A protein surface that mixes exposed backbone, greasy side chains and positive charge asks a binder to do several kinds of chemistry at once. Backbone groups need hydrogen-bond partners, hydrophobic residues need covering, and lysines and arginines need either water or a polar neighbor. The target here, a FeoA-like domain-containing ferrous iron transporter protein from a Thermoprotei archaeon, presents such a surface. All the structures and outcomes that follow are predictions from models, and none has been checked at the bench.

The target sequence: MPSLSVNNKVFRITEVRGGLSLLQKLIPFGIYPGAKIKVLSIGRKGVLIEVNNSIVFLDNKIFSKIYYRG

The starting design, an 82-residue minibinder: SLREYLRQFLLQALRALNEGDVVWIVRPTKRGGARRAALAIHDALDEADTEEEVDEAAERAERAFREAGIEESEFDLEVRAQ

Here is the predicted structure of the unmutated complex.
């Protein structure tokens, strides 16, 4: 089944849970509180987002720790 | 070849998902193909639940790349385990 695409809405990350260890791993991808993201595709195994002029896949466990609002 | 490149990447990504948390990235180099490449790879990965299914998934991703005119030089792929 093809993934549904979520279009042009820009969200801002409000919190990254999972401790400092996870945040330190995500910062190089541009993922941190205050960062702007677009959700490009939501699939069964994870989510594809656009962030910091790059496109990043985050599996479901990692994405579940990222809080954001429009 | 493009097919084998995609096949090896999909195998790597699938194994990483089965072993733990995974992040992979598509970085654009010079052209706008990175988003379409990433979507095609995501769709292929979503449809491959076993290593046996990866060959067919790679074929689908390759076809999407060729239809969109996407070349390997337009982006970089990287798998990182958490």
């Amino acid at each position: 089944m093809p993934s549904l695409s979520v279009n042009n809405k820009v969200f801002r990350i409000t919190e990254v849970r999972g401790g400092l260890s996870l945040l330190q791993k995500l910062i190089p991808f541009g993922i941190y509180p205050g960062a702007k993201i677009k959700v490009l595709s939501i699939g069964r195994k994870g989510v594809l987002i656009e962030v910091n002029n790059s496109i990043v896949f985050l599996d479901n466990k990692i994405f579940s720790k990222i809080y954001y609002r429009g | 070849s493009l097919r084998e490149y995609l096949r090896q990447f999909l195998l790597q990504a699938l194994r990483a998902l089965n072993e733990g948390d995974v992040v992979w990235i598509v970085r654009p180099t010079k052209r706008g193909g990175a988003r379409r490449a990433a979507l095609a790879i995501h769709d292929a990965l979503d449809e491959a639940d076993t290593e046996e299914e990866v060959d067919e998934a790679a074929e689908r991703a390759e076809r999407a790349f060729r239809e969109a005119g996407i070349e390997e030089s337009e982006f970089d792929l990287e798998v990182r385990a958490q």

The binder's first strand pairs with the target's strand from I55 to D59. Its second helix lies across the target's L40, L48 and F57 and reaches a loop made of G43, R44 and K45. Each trial edits the best design so far and is compared with it.

Trial 1 makes the edit I25G in the binder's first strand, and predicted affinity decreases. The isoleucine rests against the target's F29, S54 and V56, while glycine only grazes that area. Farther away, the binder's H42 loses its hydrogen bonds to the target. Glycine probably leaves a hydrophobic patch uncovered, and its flexibility may also loosen the strand.

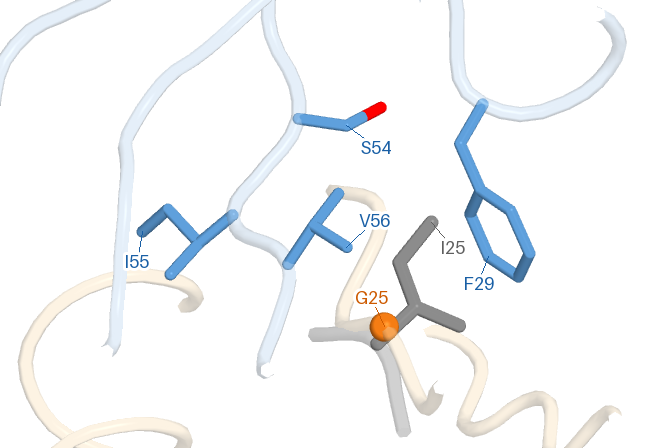
I25G beside the target's F29, S54, I55 and V56, with the old side chain in gray, the new one in orange and target residues in blue. Throughout, dashed lines are the polar contacts of just the one model drawn; a bond that most other predictions lack is treated as absent in the text.

Trial 2, A38I in the second helix, is expected to reduce affinity. The alanine touches the target's L48 and I55. Isoleucine keeps only I55, and the binder's neighboring R35 and L39 lose touch with the target's L40 and L48, respectively. The helix seems to sit so close here that a bigger side chain props it away.

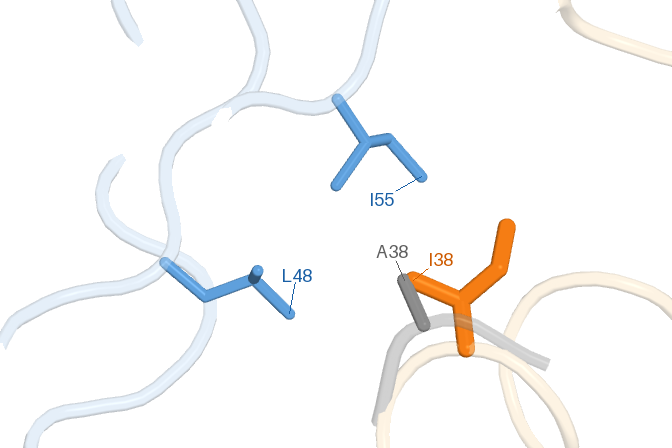
A38I with the target's L48 and I55.

Trial 3 combines I25L in the first strand with R35K in the second helix. The pair is predicted to be tolerated, with no clear gain, and is not carried forward. Leucine still covers the target's F29, though it gives up S54 and V56. Lysine stays against the target's L40 and I55, losing both the arginine's salt bridge to E50 and its close approach to the like-charged K38. Neither the isoleucine nor that salt bridge appears indispensable, although the two edits could be offsetting each other.

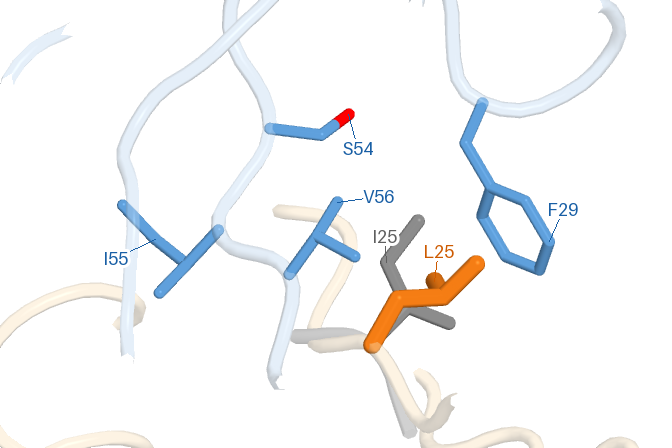
I25L with the target's F29, S54, I55 and V56.

In trial 4, the helix edit A38V is predicted to diminish binding. Valine keeps the alanine's contacts with the target's L48 and I55, but the binder's strand suffers: V22 loses a backbone hydrogen bond to the target's D59, and W24 and I25 slip off L48 and V56. Both valine and isoleucine branch close to the backbone, which helices dislike, so crowding and helix strain are each plausible causes.

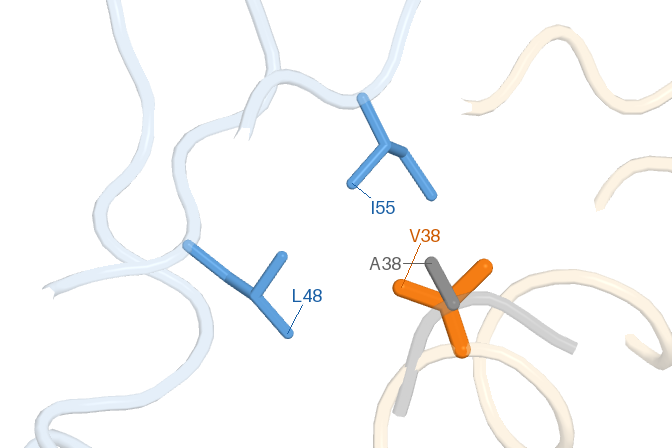
A38V with the target's L48 and I55.

Trial 5 changes adjacent strand residues with W24R and I25A. Predicted affinity decreases sharply. The tryptophan lies against the target's L48 and F57 and pairs its backbone with F57; arginine does neither and meets F29 instead. A25 now merely brushes L48 and F57, the former partners of its neighbor. This swap suggests that the strand has shifted or flipped, though the trial cannot apportion blame between the edits.

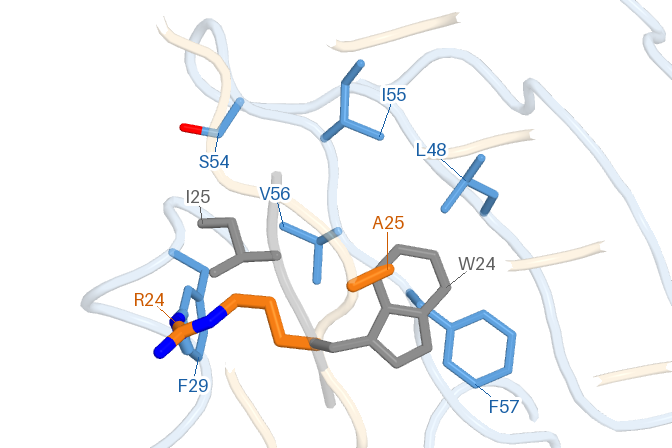
W24R and I25A with the target's F29, L48, V56 and F57.

Trial 6 introduces D43Y in the second helix and D49Y in the loop after it, leaving predicted affinity about the same. The binder's D43 has no consistent target partner, and its replacement reaches the target's P2. At position 49, salt bridges to the target's R44 and K45 give way to a hydrogen bond with R44 and contact with K45. Exposed salt bridges often contribute little because water competes for the charges, which may apply here. The aspartates stay.

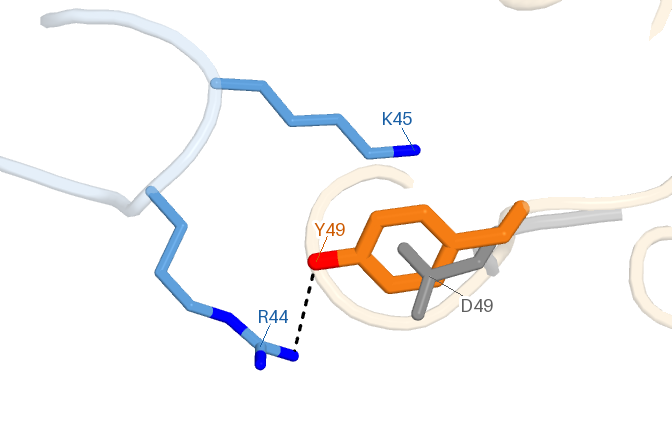
D49Y with the target's R44 and K45.

With R35Y in the second helix, trial 7 is predicted to be damaging. Tyrosine keeps the arginine's contacts with the target's L40 and I55 and replaces the salt bridge to E50 with a hydrogen bond. Elsewhere, the binder's I25 and H42 lose the target's S54 and V47. Since the lysine variant also lacks the salt bridge, that loss alone is a weak explanation. The position may prefer a flexible, positively charged chain to a rigid ring.

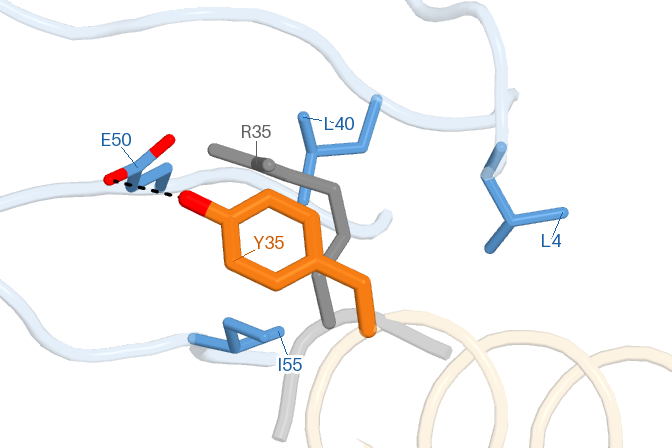
R35Y with the target's L40, E50 and I55.

Trial 8 places A48I in the loop after the second helix. The edit is predicted to be tolerated but brings no advantage, and it is set aside. Both residues hydrogen-bond to the target's K45 through their backbone, so the larger side chain adds no contact. Small losses at the binder's H42 and Q82 have no evident cost.

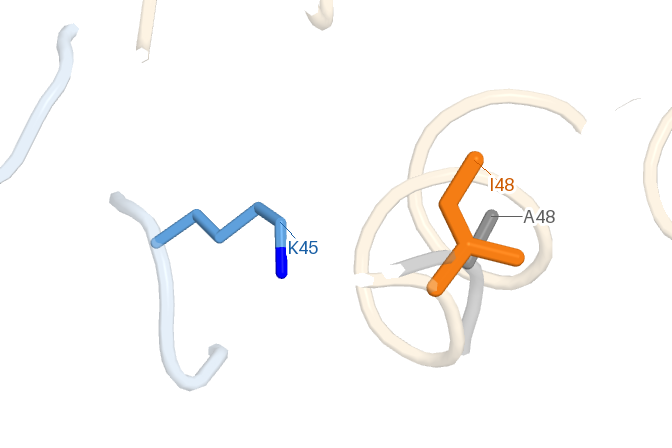
A48I with the target's K45.

Trial 9 tests D46W near the end of the second helix, and it is expected to reduce affinity greatly. The aspartate side chain hydrogen-bonds to the backbone of the target's R44 and K45. Tryptophan loses those bonds, even as it gains contact with the target's M1 and P2, and the binder's L17 and H42 also shed contacts around this loop. A carboxylate is well suited to accepting hydrogen bonds from backbone NH groups, and extra hydrophobic surface apparently cannot replace it.

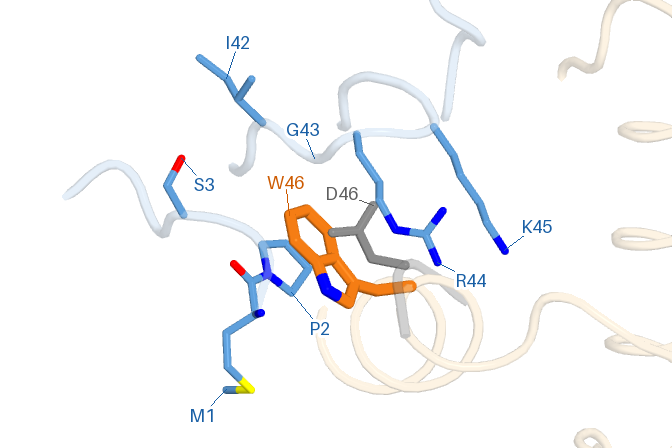
D46W with the target's M1, P2, G43, R44 and K45.

Trial 10 makes the edit D46A at the same position, and predicted affinity decreases. Alanine retains the hydrogen bond from its own backbone to the target's R44, but has nothing to offer the loop's backbone and no longer nestles against G43. With a small replacement and a large one both faring poorly, bulk cannot be the whole story. The aspartate's hydrogen bonds are the likely common factor.

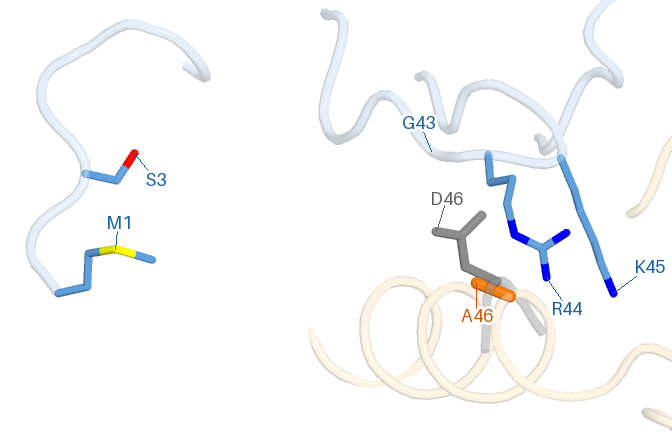
D46A with the target's G43, R44 and K45.

In trial 11, R80M on the binder's second strand has no clear effect on predicted binding, so the arginine remains. Both side chains lean on the target's F29. That contact probably relies on a long, flexible chain, with the charge at its tip mattering little.

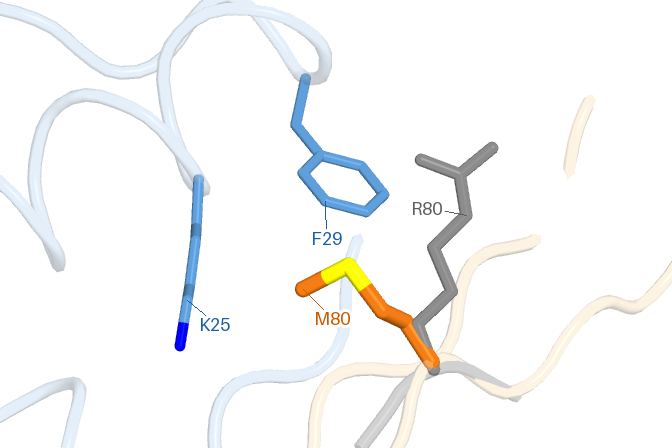
R80M with the target's K25 and F29.

Trial 12 pairs D21S, in the loop before the first strand, with V23I in the strand itself. Together they are predicted to boost binding, and both enter the best design so far. The aspartate forms a salt bridge with the target's K61 but also sits near the negative D59. Serine removes both interactions and keeps contact with I62. Isoleucine holds on to the valine's partners, the target's F29 and L58, and extends to I62. The binder's G20 also gains a backbone hydrogen bond to K61, and its L17 now meets D59. Relief of charge repulsion and fuller hydrophobic contact could each contribute, and the trial does not separate them.

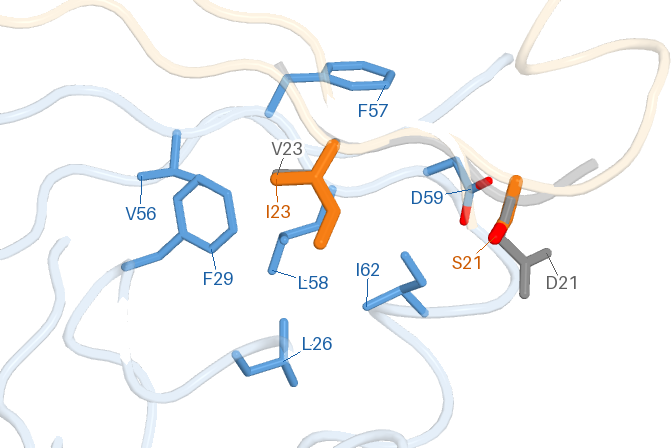
V23I and D21S with the target's F29, L58, D59 and I62.

Trial 13, L39F in the second helix, is predicted to be neutral and is not retained. Leucine touches the target's L48, and phenylalanine adds L40 and S41, while the binder's nearby H42 trades some contacts for others. There is evidently room for a ring, but the contacts do not explain why it earns nothing.

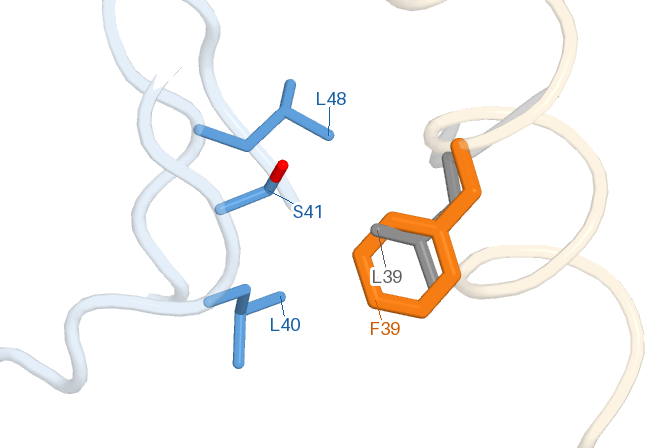
L39F with the target's L40, S41 and L48.

Trial 14 brings H42F to the second helix, an edit expected to enhance affinity. The histidine hydrogen-bonds to the target's S41 and the backbone of G43 while lying against V47, L48 and F57. Phenylalanine gives up the hydrogen bonds, keeps those hydrophobic partners and also fits against S41, I42, G43 and G46. Burying a polar ring means stripping it of water, so a nonpolar ring of similar size plausibly suits this hollow better. F42 joins the best design so far.

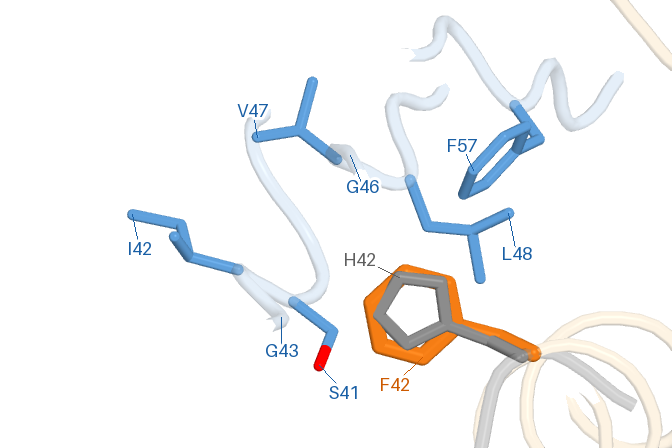
H42F with the target's S41, I42, G43, V47, L48 and F57.

In trial 15, predicted affinity decreases with A34V, early in the second helix. Alanine only skims the target's I55, whereas valine makes firm contact with it, as does the binder's R35. At the other end of the helix, however, D46 loses a salt bridge it has by now formed with the target's R44. The added bulk may tilt the helix, echoing the results at position 38.

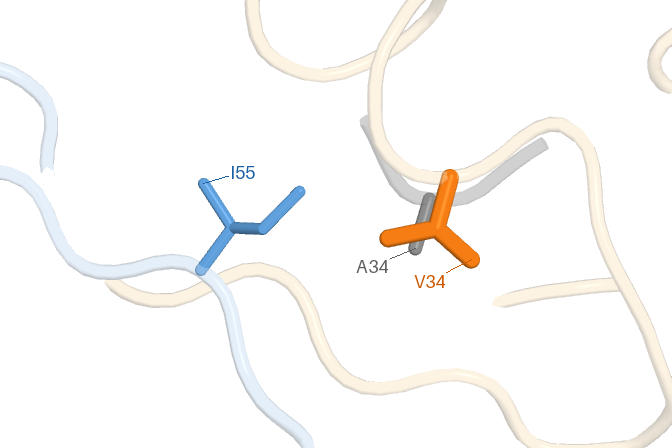
A34V with the target's I55.

Trial 16 makes the strand edit W24R on its own, and it is predicted to diminish binding. The tryptophan's contacts with the target's L48 and F57 disappear along with its backbone pairing to F57, leaving arginine with only glancing contacts. The binder's I23 and I25 lose partners too. Arginine could in principle form the same backbone bonds, so the large aromatic side chain probably helps hold the strand in position.

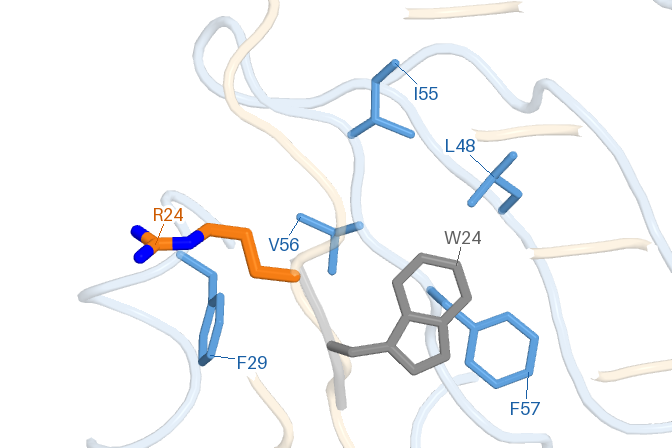
W24R with the target's F29, L48, V56 and F57.

Trial 17 combines V26N in the first strand with D46Q in the second helix. The combination is predicted to be severely damaging. Valine's backbone pairing with the target's I55 is lost, and farther along the strand the binder's V22 loses its hydrogen bonds to D59. Glutamine preserves the aspartate's hydrogen bonds to the backbone of the target's R44 and K45, but not the salt bridge to R44. Asparagine is a poorer strand former than valine, which could explain the disrupted pairing, but the lost charge may matter as well.

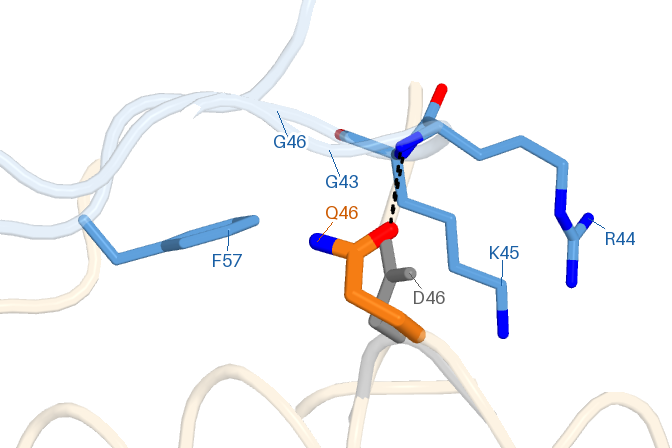
D46Q with the target's G43, R44 and K45.

Trial 18 makes the edit L45F in the second helix, which is predicted to be advantageous and is kept. The leucine touches the target's F57 and hydrogen-bonds through its backbone to the target's K45. Phenylalanine does both and also lies along K45. The binder's D46 gains a backbone hydrogen bond to that lysine, while F42 gives up contact with G46. The broad ring likely makes good use of the lysine's hydrocarbon stem and the aromatic F57.

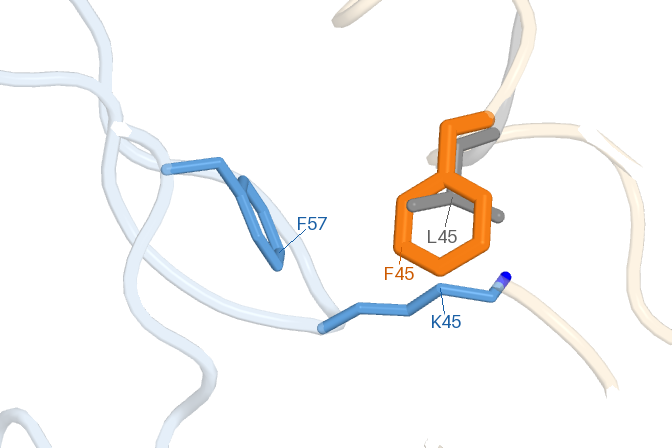
L45F with the target's K45 and F57.

The best design overall carries D21S, V23I, H42F and L45F. It is predicted to bind far better than the starting design, and its interface is modelled with confidence.

The final sequence: SLREYLRQFLLQALRALNEGSVIWIVRPTKRGGARRAALAIFDAFDEADTEEEVDEAAERAERAFREAGIEESEFDLEVRAQ

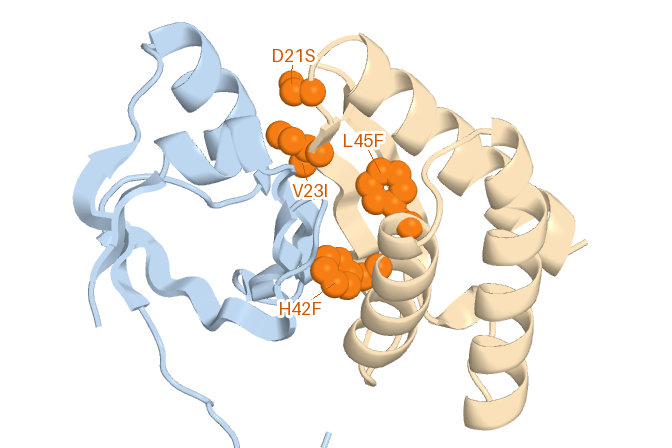
The whole final complex, with the target in pale blue, the binder in pale orange and the side chains that differ from the start as orange spheres.

For this target, the predictions favor a binder strand that pairs through V22, W24 and V26 with the target's D59, F57 and I55. That strand does best with a large aromatic at position 24 and substantial aliphatic side chains at 23 and 25 to cover the target's F29. Neutral serine at binder position 21, near the target's D59, is favored in combination with isoleucine at 23. On the helix, the predictions favor phenylalanine at 42 and 45, both meeting the target's F57, and aspartate at 46 to hydrogen-bond with the backbone of the target's R44 and K45. Position 35 appears to suit a long, positive side chain, while 39, 43, 48, 49 and 80 tolerate the changes tried without benefiting.

The predictions argue against branched side chains in place of the binder's alanines at 34 and 38, arginine at 24, glycine at 25, tyrosine at 35, and nonpolar replacements for D46. Added hydrophobic contact appears to help only where it leaves the strand pairing and the grip on the target's loop intact.